The binder covers a mostly helical surface of a Nocardioides RNA polymerase sigma-70 region 2 domain-containing protein, where aromatic and aliphatic side chains lie among charged ones.

Target sequence: MPQMASGRAPVALRAVSGDERRHDELEHLLVRSGRGDVDAFTELYDHLAPRVFGLVTRLVPDPAASEAITCEAFVDAWRRSASYDPERCSATAWVLVVAHRLAVRAARA

Starting minibinder, 72 residues: LALFSDEELDNILGKSSEKGNKAERVFNEILGDPEEQERRYSKHQTRIKSAFKKALRKEIRGLTGLSDDELQ

In silico complex, binder last:
């Protein structure tokens, strides 16, 4: 028989995790990225890529261009990640601002 | 075409004492439904992620000297 009295799984925390837990996880990933942790940055990418791509396509609708700019936005975020300050900005907002600047520049060109 | 002014972006990145939760909310309002964002991305995911990993590996090799083994 399973140990019912001790048994509420950590999975329930993930199922009810709020925006604060998601922000904390992404924040830690981006801080670790700034210290050279490639796996942390790849995990951050997996969380944020749909939003970054969505932002870029609003400004640069061409599919090949928006794919390339999304990729460039994440590479630029990696380059700048050592400068990320979690006291000033969420990881999500920080990456989206980086992507926004690149997409605006591309749209003007 | 720009979604935010340069002043607004500066506030998000470095001048605000608040965390960027407000800015994230503004981006999400502009972008709309997260499930729709995911659906649109999924059609492009393989290309973008492959290009991203290749470009990131090149960036790390050129800047830090990490071996390819550490990138797998």
């Amino acid at each position: 028989m399973p140990q019912m009295a001790s048994g509420r799984a950590p999975v329930a925390l993930r199922a009810v995790s709020g925006d604060e837990r998601r922000h904390d996880e992404l924040e830690h990933l981006l801080v670790r990225s700034g210290r050279g942790d490639v796996d942390a940055f790849t995990e951050l990418y997996d969380h944020l890529a749909p939003r970054v791509f969505g932002l870029v396509t609003r400004l640069v609708p061409d599919p090949a261009a928006s794919e390339a700019i999304t990729c460039e936005a994440f590479v630029d975020a990696w380059r700048r990640s050592a400068s990320y300050d979690p006291e000033r900005c969420s990881a999500t907002a920080w990456v989206l601002v980086v992507a926004h600047r690149l997409a605006v520049r591309a749209a003007r060109a | 075409l720009a979604l935010f002014s340069d002043e607004e972006l500066d506030n998000i990145l470095g001048k605000s004492s608040e965390k960027g939760n407000k800015a994230e909310r503004v981006f999400n309002e502009i972008l709309g439904d997260p499930e729709e964002q995911e659906r649109r991305y999924s059609k492009h995911q393989t290309r973008i992620k492959s290009a991203f990993k290749k470009a990131l590996r090149k960036e790390i090799r050129g800047l830090t000297g990490l071996s390819d083994d550490e990138l797998q």

Every structure and binding outcome here is computed rather than measured. Each variant is compared with the parent sequence, the best design so far. Edited residues belong to the binder, and the residues they touch belong to the target.

## Variant 1

Problem: What follows from alanine in place of both Leu3 and Leu13, and arginine in place of Leu66? Among these loop residues, Leu3 touches His100, Leu13 touches Trp94 and Val97, and Leu66 lacks a steady partner.

Solution: Predicted binding is about unchanged, so the parent sequence stays. Both alanines only graze the target, but a new salt bridge from binder Asp6 to Arg101 may compensate.

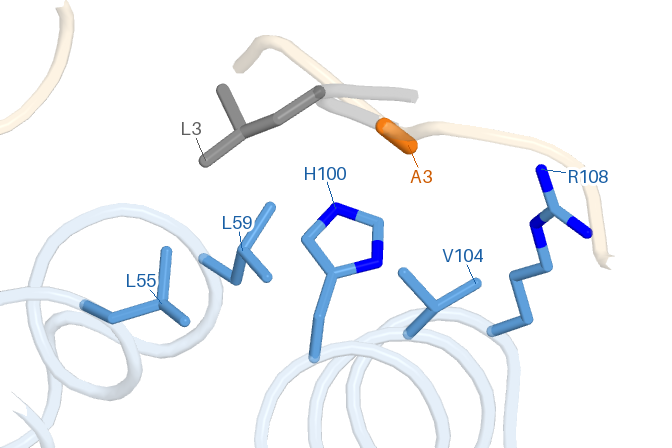
Alanine (orange) in place of Leu3 (gray), near target His100 and Val104 (blue). Dashes in these pictures mark polar contacts in a single prediction; the discussion ignores those that don't recur across predictions.

## Variant 2

Problem: What about methionine in place of Leu13, lysine in place of Glu38 and leucine in place of Ala55? On helix 3, Glu38 touches Pro50, and Ala55 skims Cys71 and Val75.

Solution: The calculation shows no real preference, and the edits are dropped. Met13 adds Cys89, Lys38 keeps Pro50 and Leu55 rests against Val75, apparently to little net effect.

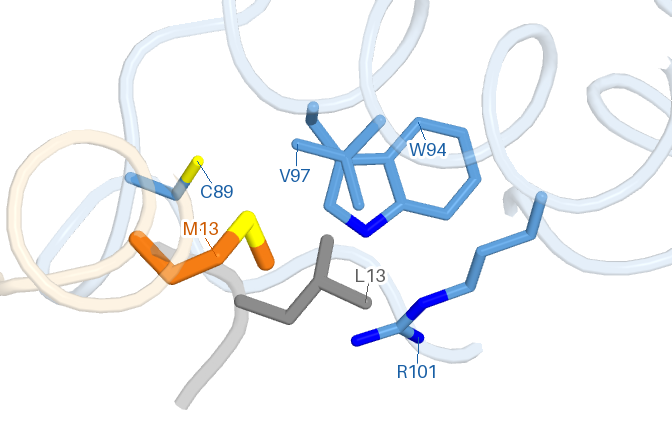
Methionine in place of Leu13, near target Cys89, Trp94 and Val97.

## Variant 3

Problem: How does methionine in place of Leu13 fare with aspartate in place of Asn21 and phenylalanine in place of Leu56? Asn21 brushes His23, while Leu56 meets Phe41 and Trp78.

Solution: Predicted binding stays level, and nothing is kept. Phe56 also reaches Val38, but binder Ile60 loses Trp78, suggesting an even trade.

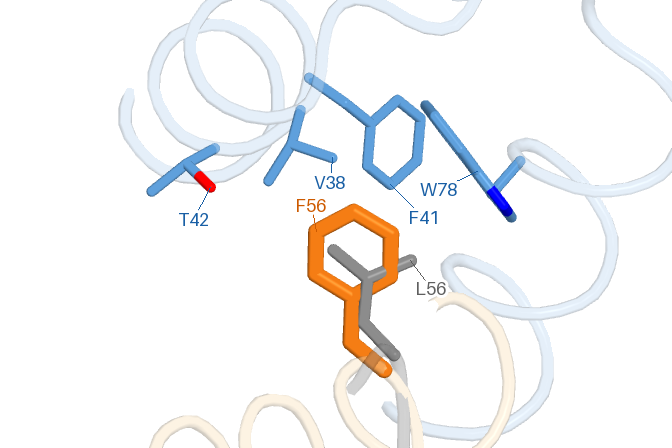
Phenylalanine in place of Leu56, near target Val38, Phe41 and Trp78.

## Variant 4

Problem: What if methionine in place of Leu13 and phenylalanine in place of Leu56 come with lysine in place of Glu18, a helix 2 residue without steady contacts?

Solution: Another computed tie leaves the parent sequence standing. Phe56 repeats its trade, and Lys18 probably touches Glu87 and Arg88 too lightly to matter.

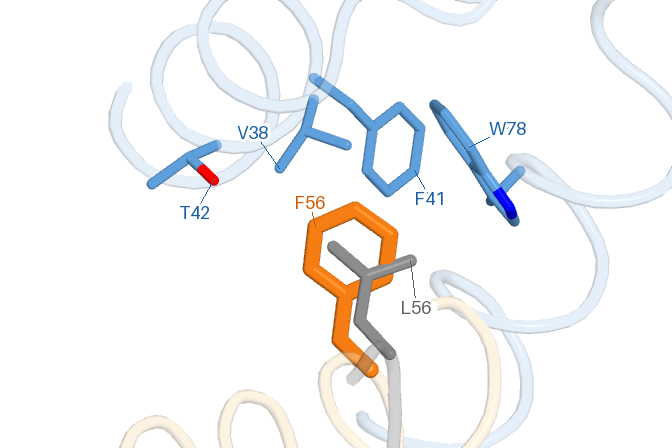
Phenylalanine in place of Leu56, beside target Phe41, Thr42 and Trp78.

## Variant 5

Problem: What comes of valine in place of Phe27, arginine in place of His44 and tryptophan in place of Glu59? Phe27 lies against Leu55, Leu96 and Val97. His44 hydrogen-bonds to Glu67, and Glu59 pairs with Arg79.

Solution: This poorer predicted binder is discarded. Arg44 forms a salt bridge with Glu67 and Trp59 reaches Trp78, but Val27 gives up Leu55 and Val97. Thinner hydrophobic packing or the lost Arg79 salt bridge could be responsible.

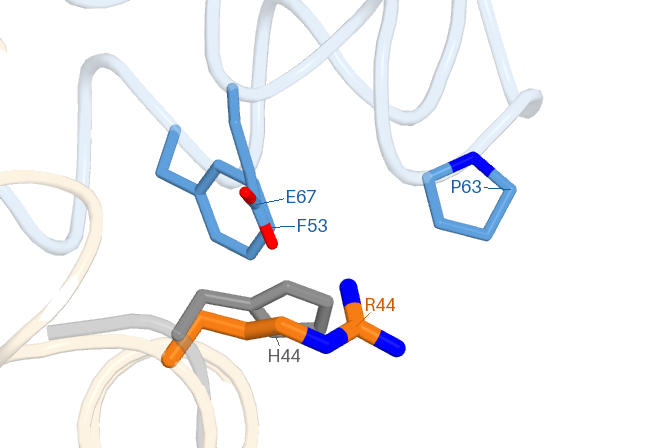
Arginine in place of His44, near target Phe53 and Glu67.

## Variant 6

Problem: What about aspartate in place of Asn28, arginine in place of Lys49 and tyrosine in place of Phe52? Asn28 grazes Arg51, Lys49 pairs with Asp46, and Phe52 sits among Phe41, Tyr45 and Phe74.

Solution: The prediction hardly moves, so the parent sequence remains. Arg49 keeps the salt bridge, and Tyr52 adds hydrogen bonds to Thr42. Conserving both charge and ring likely preserves the fit.

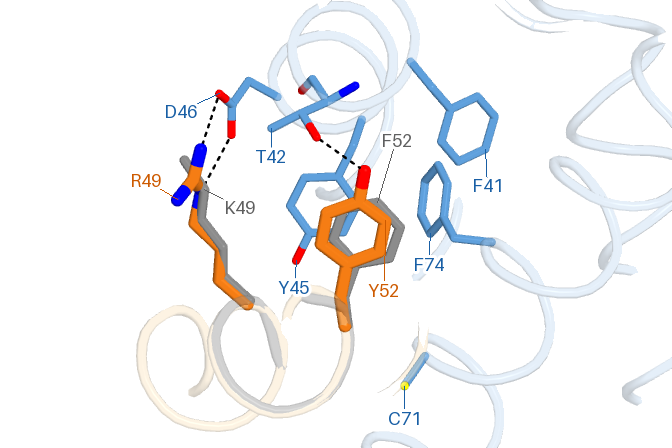
Tyrosine in place of Phe52 and arginine in place of Lys49, near target Thr42, Tyr45 and Asp46.

## Variant 7

Problem: What happens with tyrosine in place of Gly20, valine in place of Ile30 and methionine in place of Ile48? On helix 2, Gly20 skims Cys89 and Ala93, and Ile30 has a backbone hydrogen bond with Arg58. Ile48 touches Phe53, Glu67 and Thr70.

Solution: A predicted gain carries all three edits forward. Tyr20 lies against Cys89, Ala93, Trp94 and Val97, Val30 adds packing against Arg58, and Met48 keeps the same partners. The ring plausibly covers surface that glycine leaves bare, though its effect is not isolated.

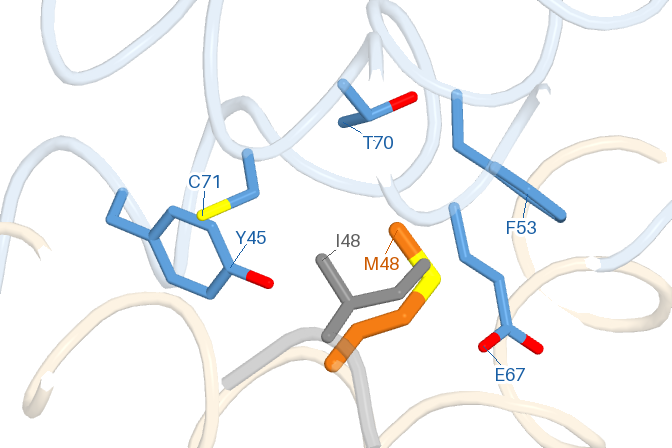
Methionine in place of Ile48, near target Phe53, Glu67 and Thr70.

## Variant 8

Problem: How do alanine in place of Leu1, serine in place of Leu31 and glutamine in place of Ile60 fare? Leu1 touches Arg58 and Leu59; Leu31 covers Arg51, Gly54 and Leu55; Ile60 meets Val38 and Trp78.

Solution: The edits are predicted to impair binding and are dropped. Ala1 only brushes Leu59, and Gln60 loses Trp78. Ser31 hydrogen-bonds to the target backbone, seemingly too little to repay the lost hydrophobic contact.

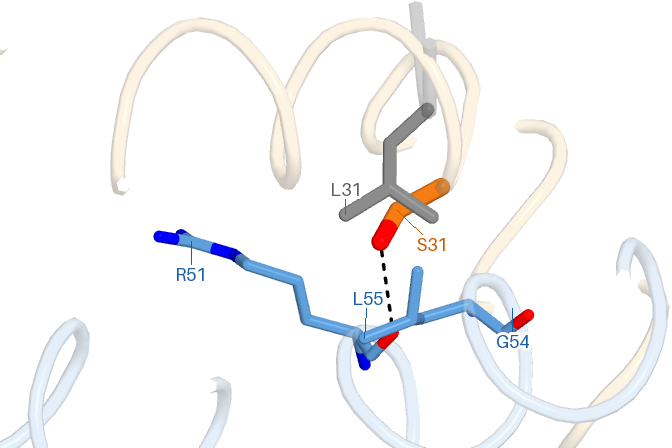
Serine in place of Leu31, near target Arg51, Gly54 and Leu55.

## Variant 9

Problem: What if helix 3 carries glutamate in place of Met48, tyrosine in place of Ala55 and leucine in place of Ile60? Met48 touches Phe53 and Glu67, Ala55 skims Cys71 and Val75, and Ile60 meets Trp78.

Solution: A large predicted loss rules this out. With no reliable placement of the binder, contacts cannot explain it. Glu48 might repel target Glu67, or Tyr55 might be too bulky.

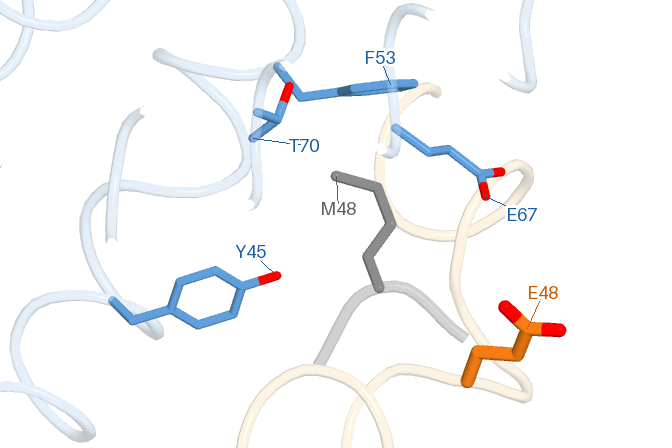
Glutamate in place of Met48, laid onto the parent sequence's pose near target Phe53 and Glu67.

## Variant 10

Problem: What about methionine in place of Leu31, tryptophan in place of Tyr41 and tyrosine in place of Glu59? Leu31 covers Leu55, Tyr41 hydrogen-bonds to Tyr45, and Glu59 pairs with Arg79.

Solution: The variant is disfavored by the calculation and set aside. Met31 keeps the same partners and both new rings contact the target, but the hydrogen bond and salt bridge disappear, which may explain the loss.

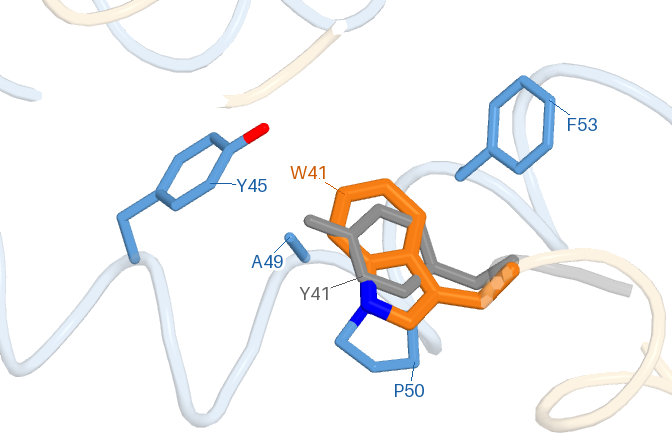
Tryptophan in place of Tyr41, near target Tyr45, Pro50 and Phe53.

## Variant 11

Problem: What follows from asparagine in place of Ala2, leucine in place of Lys15 and proline in place of Ser17? Ala2 touches Val104. Loop residue Lys15 grazes Arg88, against which Ser17 rests.

Solution: This better predicted binder becomes the parent sequence. Asn2 just brushes Arg108, Leu15 makes a backbone hydrogen bond with Arg88, and Pro17 stays against it. Binder Leu1 gains His100 and Phe4 gains Val97. Proline may steady the start of helix 2, and removing lysine may ease repulsion from Arg88.

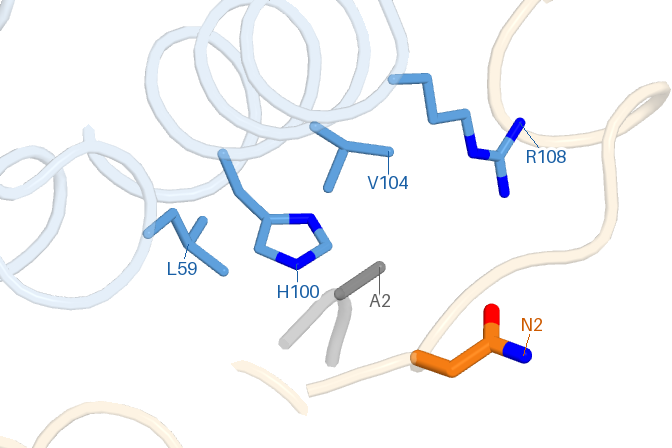
Asparagine in place of Ala2, near target Val104 and Arg108.

## Variant 12

Problem: How do glycine in place of Ala23, phenylalanine in place of Lys49 and proline in place of Glu59 fare? Ala23 skims Val97, while Lys49 and Glu59 pair with Asp46 and Arg79 respectively.

Solution: The result is a much poorer predicted binder, which is dropped. The binder shifts, Phe49 meets Thr42 and Tyr45, and both salt bridges vanish. Glycine and proline probably also weaken their helices.

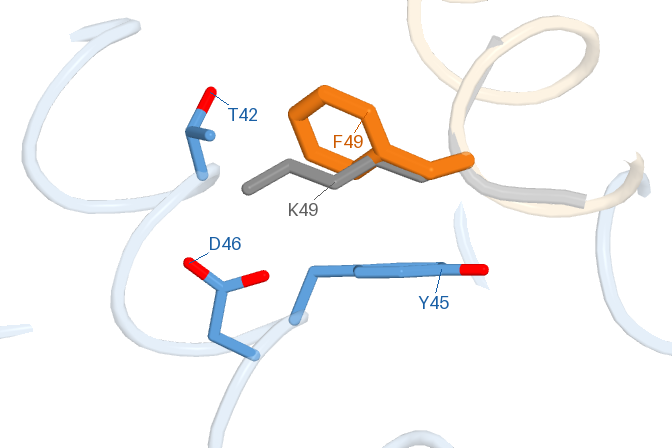
Phenylalanine in place of Lys49, near target Thr42, Tyr45 and Asp46.

## Variant 13

Problem: What comes of serine in place of Pro17, glycine in place of Tyr20 and tyrosine in place of His44? Pro17 touches Arg88; Tyr20 covers Cys89, Trp94 and Val97; His44 hydrogen-bonds to Glu67.

Solution: The calculation strongly disfavors these edits, so none is kept. Ser17 and Gly20 scarcely reach the target, and Tyr44 lacks the hydrogen bond. This fits a useful role for Tyr20 without singling it out.

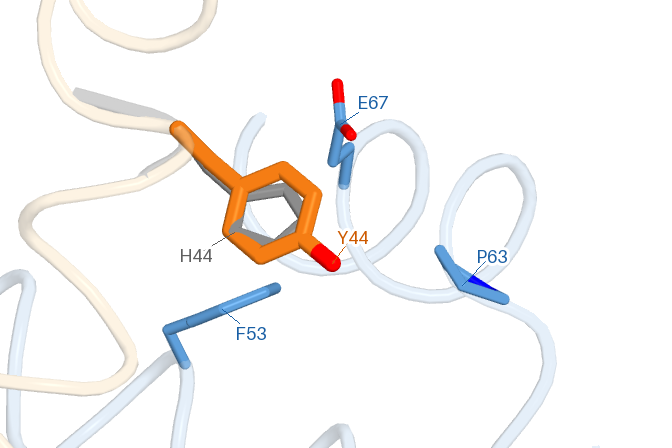
Tyrosine in place of His44, near target Phe53 and Glu67.

## Variant 14

Problem: What about aspartate in place of Leu3, and tyrosine in place of both Glu24 and Glu38? Leu3 touches His100, Glu24 hydrogen-bonds to Ser90, and Glu38 meets Pro50.

Solution: The predicted loss is large, and the parent sequence stays. Asp3 leaves His100, Tyr24 trades its hydrogen bond for packing against Thr92 and Leu96, and Tyr38 keeps Pro50. The lost contacts likely outweigh the added ones.

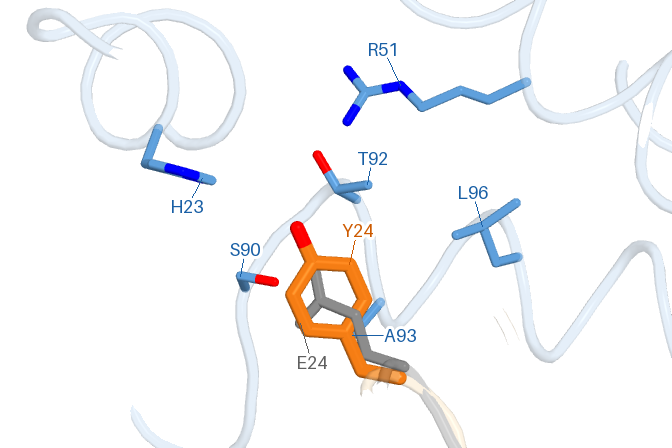
Tyrosine in place of Glu24, near target Ser90, Thr92 and Leu96.

## Variant 15

Problem: What happens with lysine in place of Ala23, valine in place of Leu31 and arginine in place of Phe52? Ala23 grazes Val97, Leu31 covers Leu55, and Phe52 contacts Phe41, Thr42, Tyr45 and Phe74.

Solution: The edits are predicted to impair binding severely and are discarded. No dependable complex emerges, so the cause is uncertain, but placing charges against hydrophobic surfaces is a plausible one.

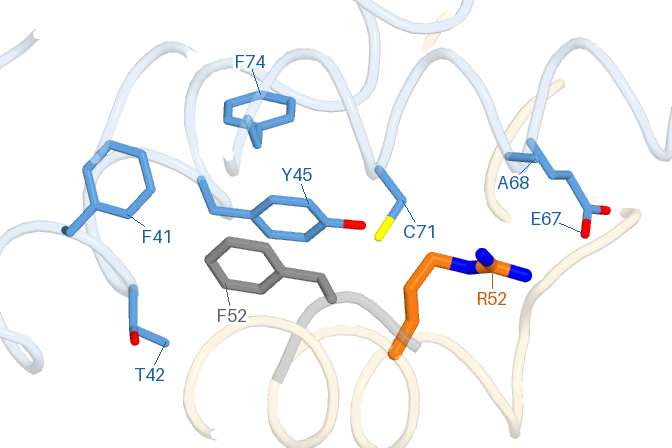
Arginine in place of Phe52, laid onto the parent sequence's pose near target Phe41, Tyr45 and Phe74.

## Variant 16

Problem: How do valine in place of Leu9, arginine in place of Glu24 and glutamine in place of Glu59 fare? Leu9, on helix 1, touches Arg101. Glu24 hydrogen-bonds to Ser90, and Glu59 pairs with Arg79.

Solution: This far poorer predicted binder is not kept. The binder shifts, Val9 and Arg24 lack steady partners, and Gln59 hydrogen-bonds to Arg79 without the charge pairing. Several anchors seem to weaken together.

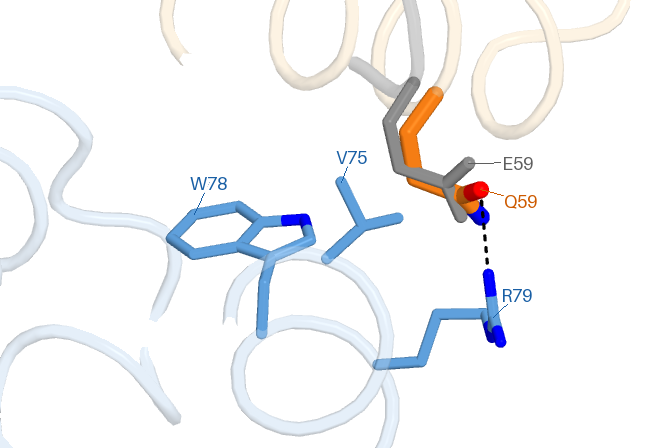
Glutamine in place of Glu59, near target Val75 and Arg79.

## What the predictions favor

The best design is variant 11, which includes the edits of variant 7 and is a far better predicted binder than the start.

Final sequence: LNLFSDEELDNILGLSPEKYNKAERVFNEVLGDPEEQERRYSKHQTRMKSAFKKALRKEIRGLTGLSDDELQ

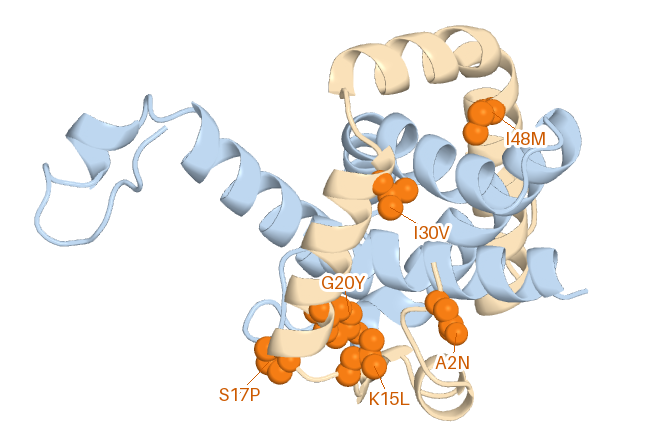
The final complex, with the target pale blue, the binder pale orange and side chains that differ from the start as orange spheres.

Because edits come in groups, preferences at single positions are inferences. The predictions favor a hydrophobic binder face, with rings at 20 and 27 around target Val97, an aliphatic residue at 31 against Leu55, and methionine or isoleucine at 48 against Phe53. Phenylalanine or tyrosine suits position 52 in the target's aromatic cluster, as do hydrophobic residues at 56 and 60 near Trp78. Toward the binder's N-terminus, they favor Leu1, Leu3 and Phe4 around target His100, and Leu15 with Pro17 beside Arg88.

They also favor matched polar partners: binder Glu24 with target Ser90, Tyr41 with Tyr45, His44 with Glu67, a positive charge at 49 with Asp46, and Glu59 with Arg79. Variants fare worse in the predictions when they trade these bonds for bulk, put charges at 48 or 52, shrink the side chains at 20, 27 or 31, or bring glycine and proline into helix interiors.